# A minibinder against arsenate reductase, one side chain at a time

The target was the glutaredoxin-dependent arsenate reductase from Flavobacteriales: MITVYHNPRCRKSREALAHLDEKGAQYNVRLYMNGEQSMTAAELEEVLEALDMDALELVRTNEALWKEQYKHLELDEQEIVLAMIEHPRLMERPIIVKGNKAVVARPADAMDAIL

The starting design was a minibinder of 94 residues: RREELRRARPRTPEELAEVMDLFFEILSEVVPEDSPIATPLVVRVWETFRAAHRVIAALARGAPEAEVAALRAEYERLRAEARALLAEVDRLLQ

Modelled complex:
């Protein structure tokens, strides 16, 4: 089962879904940007494990919010995870998850490595 | 740019993707990315665009008629639900 962590406003995220659609693949869409559908820390930690990434590697560090509120802090792994959960815009996207493997699909065809 | 979006008549998956990209580019100028009020509108609009893209993509790859018919039915359902939301987005853009 393929799960796509999707931000509809993000072009790369939309391109990832288009890539799967053109292949005729089946997938679930995980919408995580609004508070009612927010990821838990456990969920994000599982995603990071599948990505084989530290939390900081998944952060969009060029975001003004990160630079203004977080960049100057000495944060541990859990604190960075909680920052991305509180502010989902900080999390790089899209993330394609299949089983225990995942990839950030930038570009979309990067997902082919785990399909 | 709003005029270009209004007149668009995409016929290929690539052309529809370009229209969708233009729409979200315009939307991002007026709606904050993390707005909790705007997120349901964004999801509904995206779902409608995605359904349209899936119809066009299926036609382009010569998919079976049953598959195309199912995709069209889903698109028509989503389109019917999205019209009020698109009118609301239009009000936000003005």
């Amino acid at each position: 089962m393929i799960t796509v962590y999707h931000n509809p406003r993000c072009r790369k995220s939309r391109e990832a879904l288009a890539h799967l659609d053109e292949k005729g693949a089946q997938y679930n869409v995980r919408l995580y940007m609004n508070g009612e559908q927010s990821m838990t820390a456990a969920e994000l930690e599982e995603v990071l494990e599948a990505l084989d990434m530290d939390a900081l590697e998944l952060v969009r560090t060029n975001e003004a919010l990160w630079k203004e509120q977080y960049k100057h802090l000495e944060l541990d792994e859990q604190e960075i995870v909680l920052a991305m959960i509180e502010h989902p815009r900080l999390m790089e996207r899209p993330i394609i998850v299949k089983g225990n493997k995942a990839v950030v699909a930038r570009p979309a065809d990067a997902m082919d490595a785990i399909l | 740019r709003r005029e270009e979006l209004r007149r668009a008549r995409p016929r290929t998956p690539e052309e529809l993707a370009e229209v969708m990209d233009l729409f979200f580019e315009i939307l991002s100028e007026v709606v904050p990315e993390d707005s909790p009020i705007a997120t349901p509108l964004v999801v509904r609009v995206w779902e409608t665009f995605r359904a349209a893209h899936r119809v066009i993509a299926a036609l382009a790859r010569g998919a079976p008629e049953a598959e195309v018919a199912a995709l069209r039915a889903e698109y028509e359902r989503l389109r019917a639900e999205a019209r009020a939301l698109l009118a609301e987005v239009d009000r936000l853009l003005q």

On the target, the site ran from a positively charged cluster of Arg9, Arg11 and Arg14, across a nonpolar patch of Pro8, Leu17, Val29 and Leu31, to an acidic edge at Asp21 and Glu22. The binder faced the arginines with its second helix and the following loop, and laid its third helix across the rest. None of these binders was made or assayed, so all structures and binding effects are predictions. Each variant was built from the best design so far, the current lead, and compared with it.

## Helix 2 and the loop against the arginine cluster

Changing glutamate 33 to alanine in the binder's loop made no real difference to the prediction. The glutamate had rested against the target's Arg9, which alanine only grazed. Two backbone hydrogen bonds from the loop to that arginine also disappeared, while the binder's His53 picked up contacts with the target's Glu22, perhaps in compensation. The starting design remained the lead.

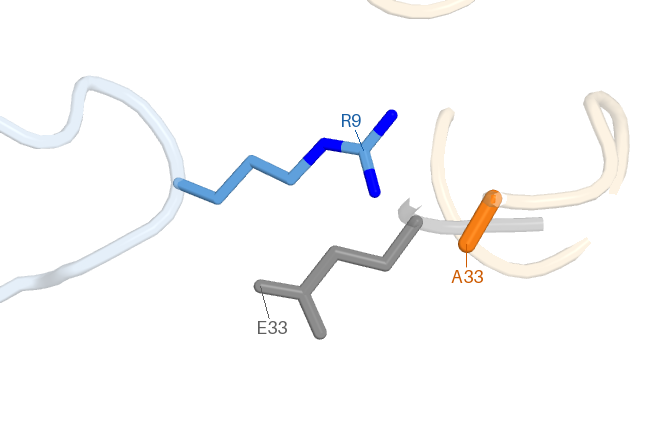
Glutamate 33 to alanine beside the target's Arg9, with the old binder overlaid on the new pose, the old side chain in gray, the new in orange and the target in blue. Dashes in these pictures mark polar contacts in a single prediction; only those that persist from model to model count as bonds in the text.

Serine 28 to aspartate, in helix 2, also came out level. The serine had scarcely reached the target's Arg9, whereas aspartate formed a salt bridge with it. An exposed ion pair has to compete with water, which may be why it brought no advantage. The substitution was not kept.

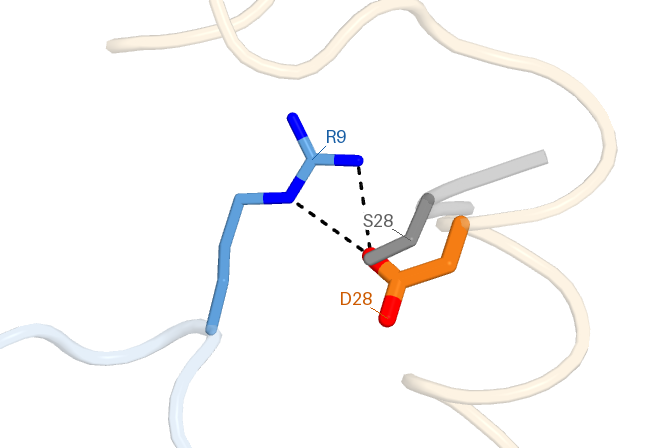
Serine 28 to aspartate, with the target's Arg9.

Taking phenylalanine 24 to threonine, a turn earlier, produced neither a predicted gain nor a loss. Threonine still lay against the target's Arg9 and Arg14, and it added a hydrogen bond to Arg14 that may have made up for the missing ring. The current lead kept its phenylalanine.

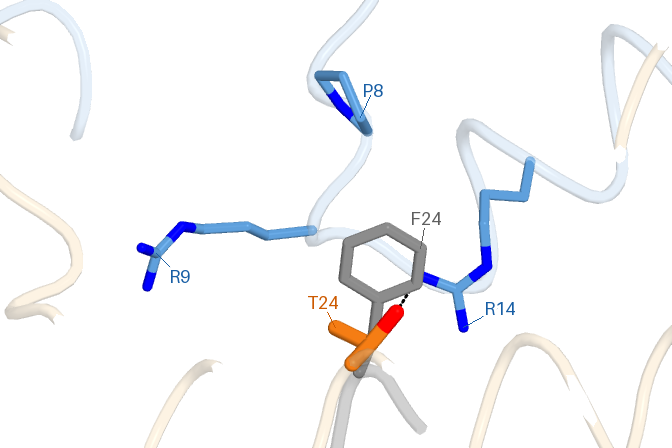
Phenylalanine 24 to threonine, near the target's Pro8, Arg9 and Arg14.

Leucine 27 to arginine, in the same helix, gave a large predicted loss. Leucine had only brushed the target's Arg9, yet the variant could not be placed reliably on the target. A positive charge beside that arginine could have been repulsive, or the binder may have needed leucine for its own packing.

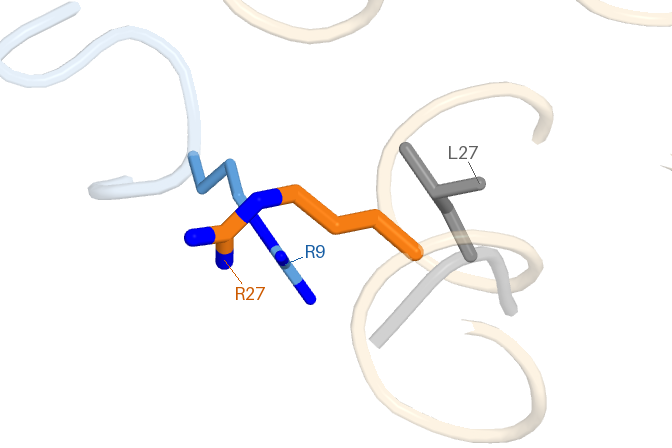
Leucine 27 to arginine by the target's Arg9, with the variant overlaid on the earlier pose.

With methionine 20 to alanine, also in helix 2, came a predicted gain. Methionine had leaned on the target's Arg14, and alanine made no lasting contact. Elsewhere, the binder's Phe24, Thr39 and Trp46 gained packing against the target's Pro8, Met33 and Leu31, respectively, and the binder's Asp21 no longer sat close to the like charge of the target's Glu15. Removing bulk seemingly let the binder settle differently, at the price of a backbone hydrogen bond and a salt bridge. This variant became the current lead.

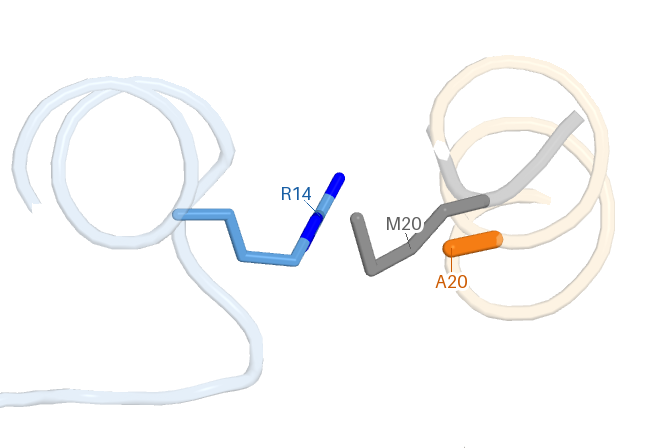
Methionine 20 to alanine, with the target's Arg14.

On this new background, serine 28 to aspartate was a predicted loss. The serine now formed a hydrogen bond to the target's Arg9, so the salt bridge replaced an existing interaction, and the binder's Thr39 also came away from the target's Met33. In neither background had a complementary charge here improved on serine.

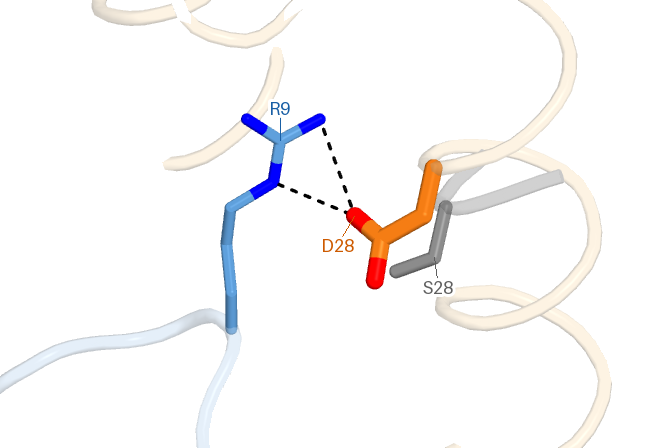
Serine 28 to aspartate in the Ala20 background, beside the target's Arg9.

A predicted loss also followed from changing leucine 27 to valine. Both side chains made only glancing contact with the target's Arg9. Although some contacts appeared nearby, the binder's Thr39 and Trp46 lost their packing against the target's Met33 and Leu31. Valine is shorter and branches close to the backbone, which may have suited this helix less well.

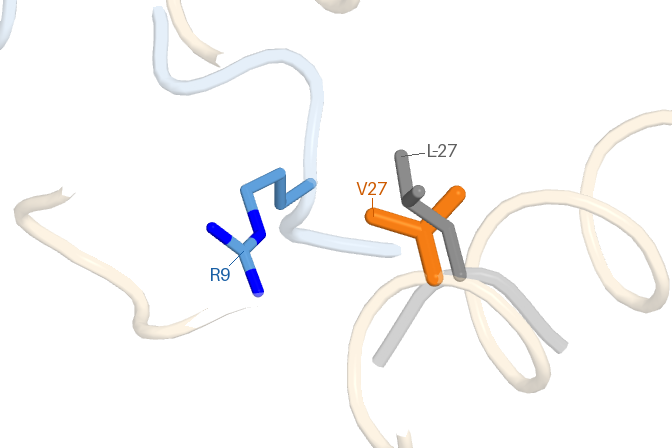
Leucine 27 to valine, with the target's Arg9.

Leucine 27 to threonine likewise registered as a predicted loss. Contact with the target's Arg9 stayed marginal, the same two packing contacts went, and so did a salt bridge from the binder's Arg50 to the target's Asp21. Charged, nonpolar and polar replacements had all fallen short, suggesting that leucine supported the binder's own shape.

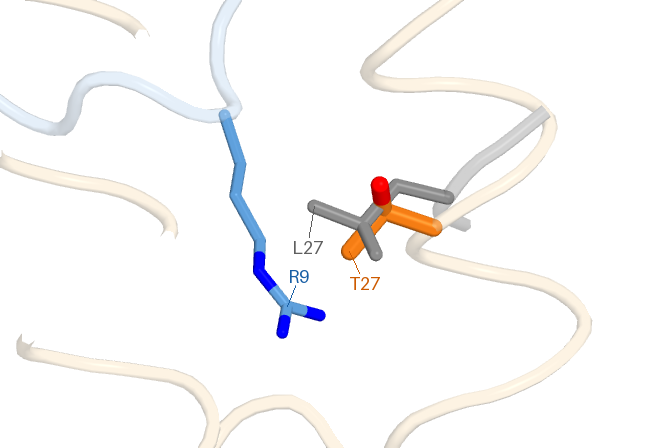
Leucine 27 to threonine, with the target's Arg9.

## The aromatic contacts and the acidic edge

In helix 3, tryptophan 46 to phenylalanine left the prediction about where it was. The smaller ring covered the same target residues, His6, Pro8, Leu17, Val29 and Leu31, but lacked the nitrogen that had formed a hydrogen bond to His6. Covering the patch thus seemed to matter more than that bond, though new contacts elsewhere may have helped. Tryptophan stayed in the current lead.

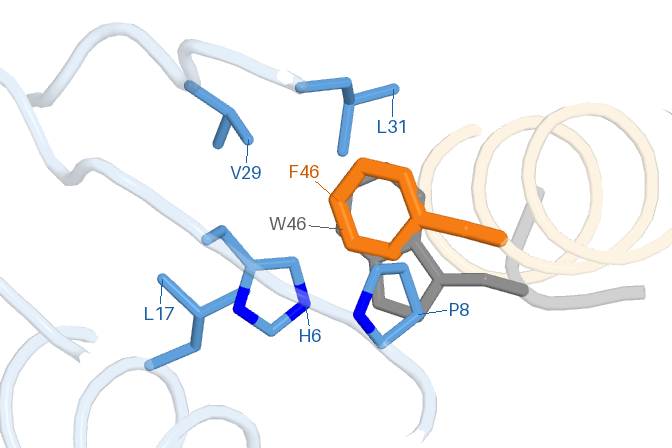
Tryptophan 46 to phenylalanine among the target's His6, Pro8, Leu17, Val29 and Leu31.

Farther along that helix, alanine 57 to leucine brought a predicted gain. Alanine had made no consistent contact, whereas leucine reached the target's Asp21 and Glu22. Even acidic residues have carbon atoms against which a nonpolar side chain can rest. Among other shifts, the binder's His53 gained packing against the target's Ala18, while the binder's Arg50 lost its salt bridge. Leu57 was carried forward alongside Ala20.

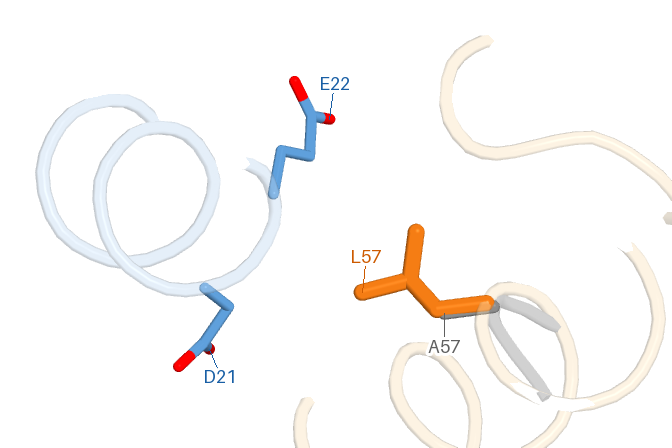
Alanine 57 to leucine by the target's Asp21 and Glu22, with the old binder overlaid on the new pose.

Back in helix 2, phenylalanine 24 to serine caused a large predicted loss. The ring had spanned the target's Pro8, Arg9 and Arg14, and with serine no dependable complex emerged. Threonine had been tolerated here, possibly because its extra methyl group preserved enough packing, but it had been tried in a different background.

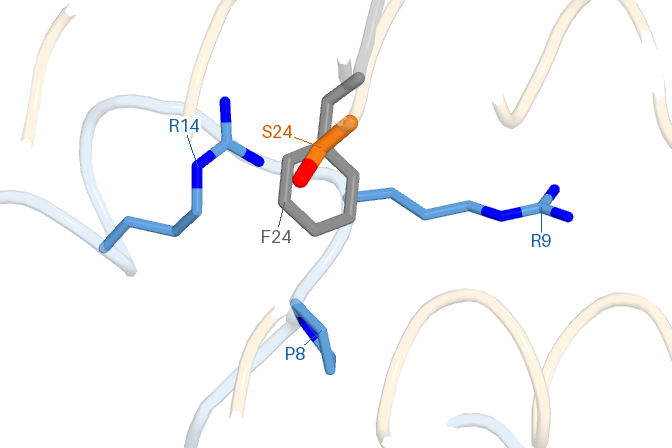
Phenylalanine 24 to serine, with the target's Pro8, Arg9 and Arg14.

Turning leucine 57 to asparagine led to a predicted loss. Asparagine did not sustain leucine's contact with the target's Asp21 and Glu22, and the binder's His53 slipped off the target's Ala18. Together with the alanine comparison, this suggested that the position needed nonpolar bulk despite its charged surroundings.

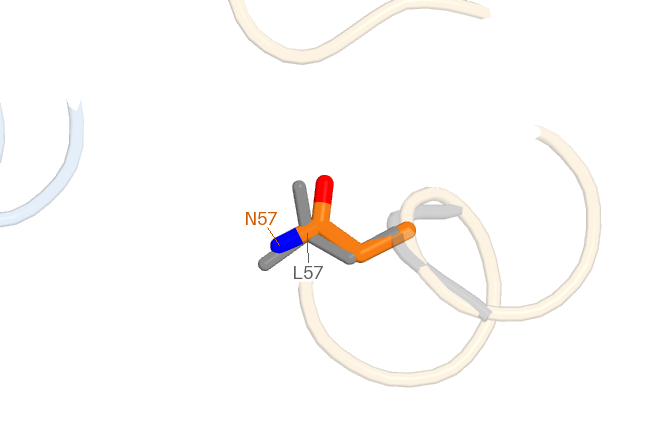
Leucine 57 to asparagine, with the old binder overlaid on the new pose and no target residue near enough to draw.

## The loop and helix 3 around the target's Arg9

Valine 31 to phenylalanine, in the binder's loop, yielded a predicted gain. Both residues made the same backbone hydrogen bond to the target's Arg9, and nothing changed elsewhere, so the contacts did not explain the result. Phe31 joined the current lead.

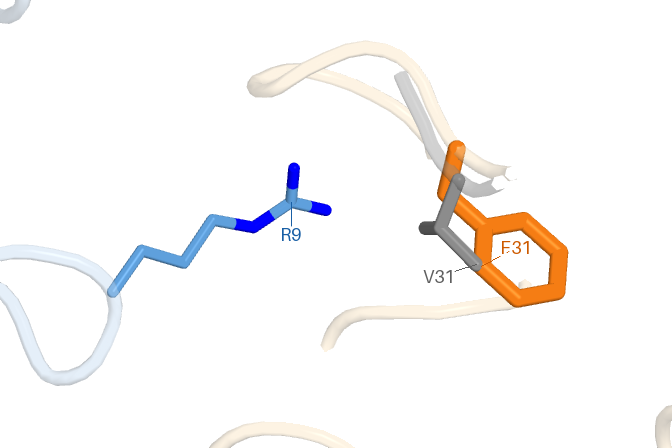
Valine 31 to phenylalanine, beside the target's Arg9.

The prediction was essentially unmoved by valine 42 to methionine in helix 3. Valine had touched both Pro8 and Arg9 of the target. Methionine kept only the Arg9 contact, and the binder's Trp46 lost its hydrogen bond to the target's His6, another hint that this bond was dispensable. Valine was retained.

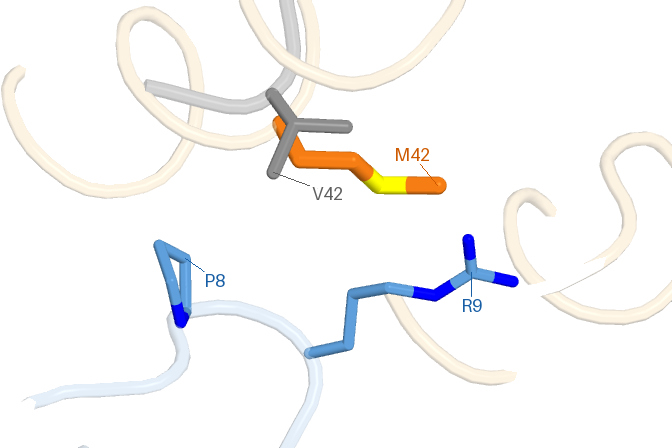
Valine 42 to methionine, with the target's Pro8 and Arg9.

For alanine 38 to valine, early in helix 3, the result was a predicted gain. Neither side chain did more than skim the target's Arg9. That arginine, however, gained a hydrogen bond from the binder's Ser28 and a salt bridge from the binder's Asp34, while the loop's Pro32 and Glu33 gave up contacts. The extra bulk may have acted indirectly by repositioning the loop. This variant took over as the current lead.

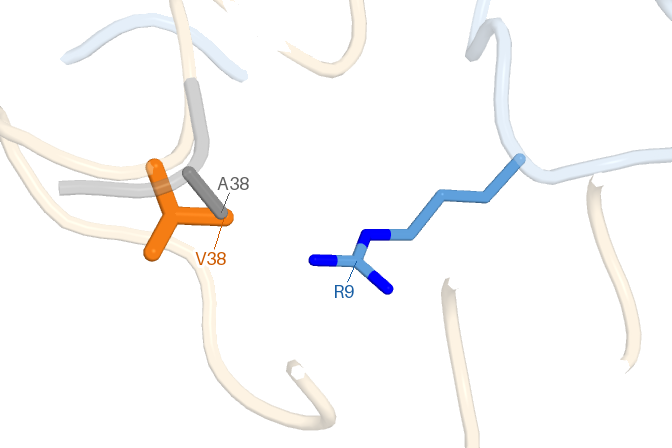
Alanine 38 to valine, near the target's Arg9.

Changing the loop's aspartate 34 to glutamine produced a large predicted loss. Aspartate had supplied the salt bridge to the target's Arg9, which a neutral amide cannot form, and the variant had no convincing docked arrangement. The missing charge was the likely cause, although glutamine is also longer.

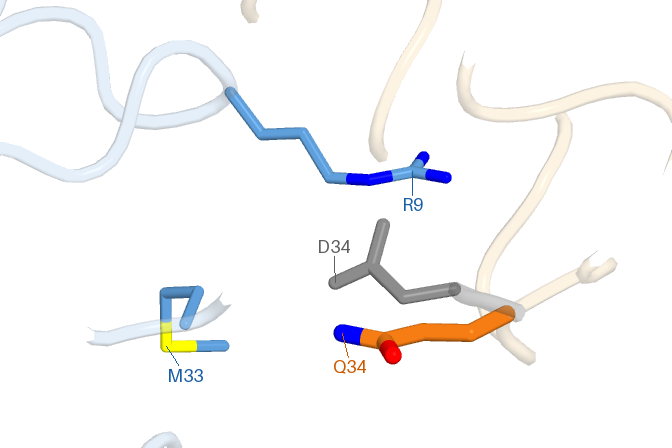
Aspartate 34 to glutamine near the target's Arg9 and Met33, with the variant overlaid on the earlier pose.

## The two flanks of the site

In the binder's helix 2, aspartate 21 to glycine also carried a large predicted loss. The aspartate had lain against the target's Arg11 and paired with its Arg14, and without it the binder's placement became uncertain. Glycine removes the side chain and tends to destabilize helices, so either effect could have been responsible.

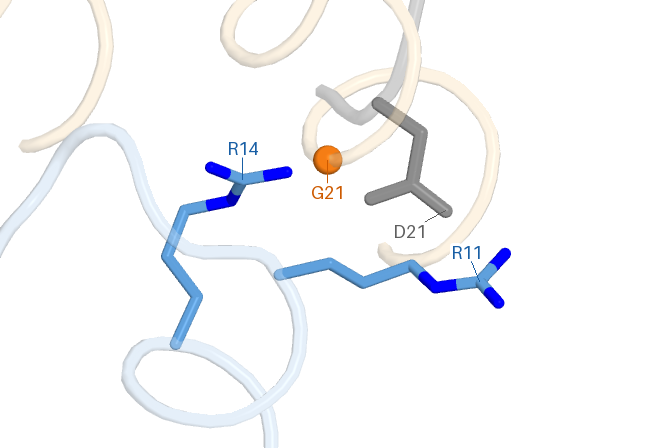
Aspartate 21 to glycine by the target's Arg11 and Arg14, with the variant overlaid on the earlier pose.

Histidine 53 to methionine, in helix 3, resulted in a large predicted loss. Histidine had fitted against the target's Ala18 and Glu22, whereas the variant gave no trustworthy model of the complex. A flexible, nonpolar chain was apparently a poor stand-in for a compact polar ring beside the acidic edge. The current lead stood.

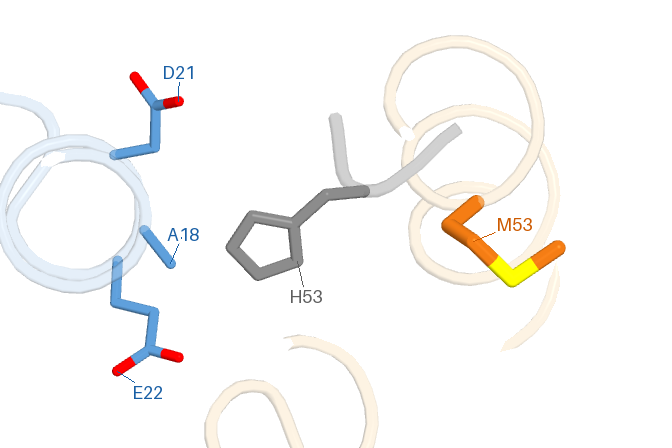
Histidine 53 to methionine near the target's Ala18, Asp21 and Glu22, with the variant overlaid on the earlier pose.

## The whole interface

The best design combined methionine 20 to alanine, valine 31 to phenylalanine, alanine 38 to valine and alanine 57 to leucine. It showed a large predicted gain over the start, and its interface was modelled with confidence.

Its sequence was: RREELRRARPRTPEELAEVADLFFEILSEVFPEDSPIVTPLVVRVWETFRAAHRVILALARGAPEAEVAALRAEYERLRAEARALLAEVDRLLQ

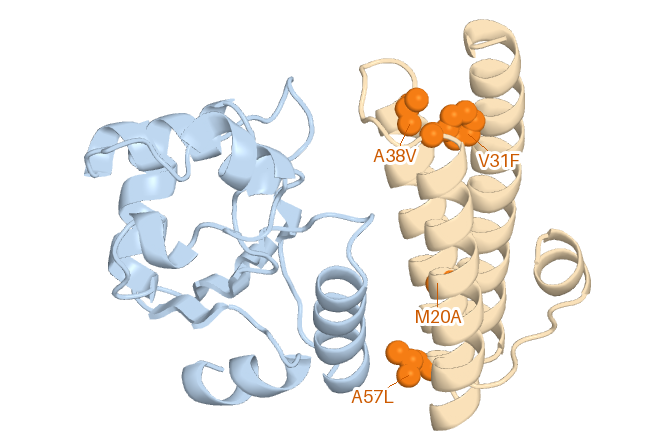
The final complex, with the target in pale blue, the binder in pale orange and the side chains that differ from the start as orange spheres.

Against the target's arginines, the predictions favored a binder with aspartates at positions 21 and 34, paired with Arg14 and Arg9, respectively. A neutral serine at 28 and the backbone of Phe31 also held the target's Arg9. Binder position 24 needed some packing surface, which phenylalanine supplied and threonine matched in the starting background. Over the nonpolar patch, either tryptophan or phenylalanine served at 46, next to valines at 42 and 43. At the acidic edge, the favored binder had histidine at 53 and leucine at 57, with its Arg54 forming a salt bridge to the target's Asp21.

Positions with little direct contact counted too: the predictions preferred a small alanine at 20, leucine at 27 and valine at 38. They argued against removing either of the paired aspartates, adding one at 28, shrinking 24 to serine, or placing arginine, valine or threonine at 27, methionine at 53 or asparagine at 57. Overall, they favored negative charge at particular positions, supported by close packing along both helices.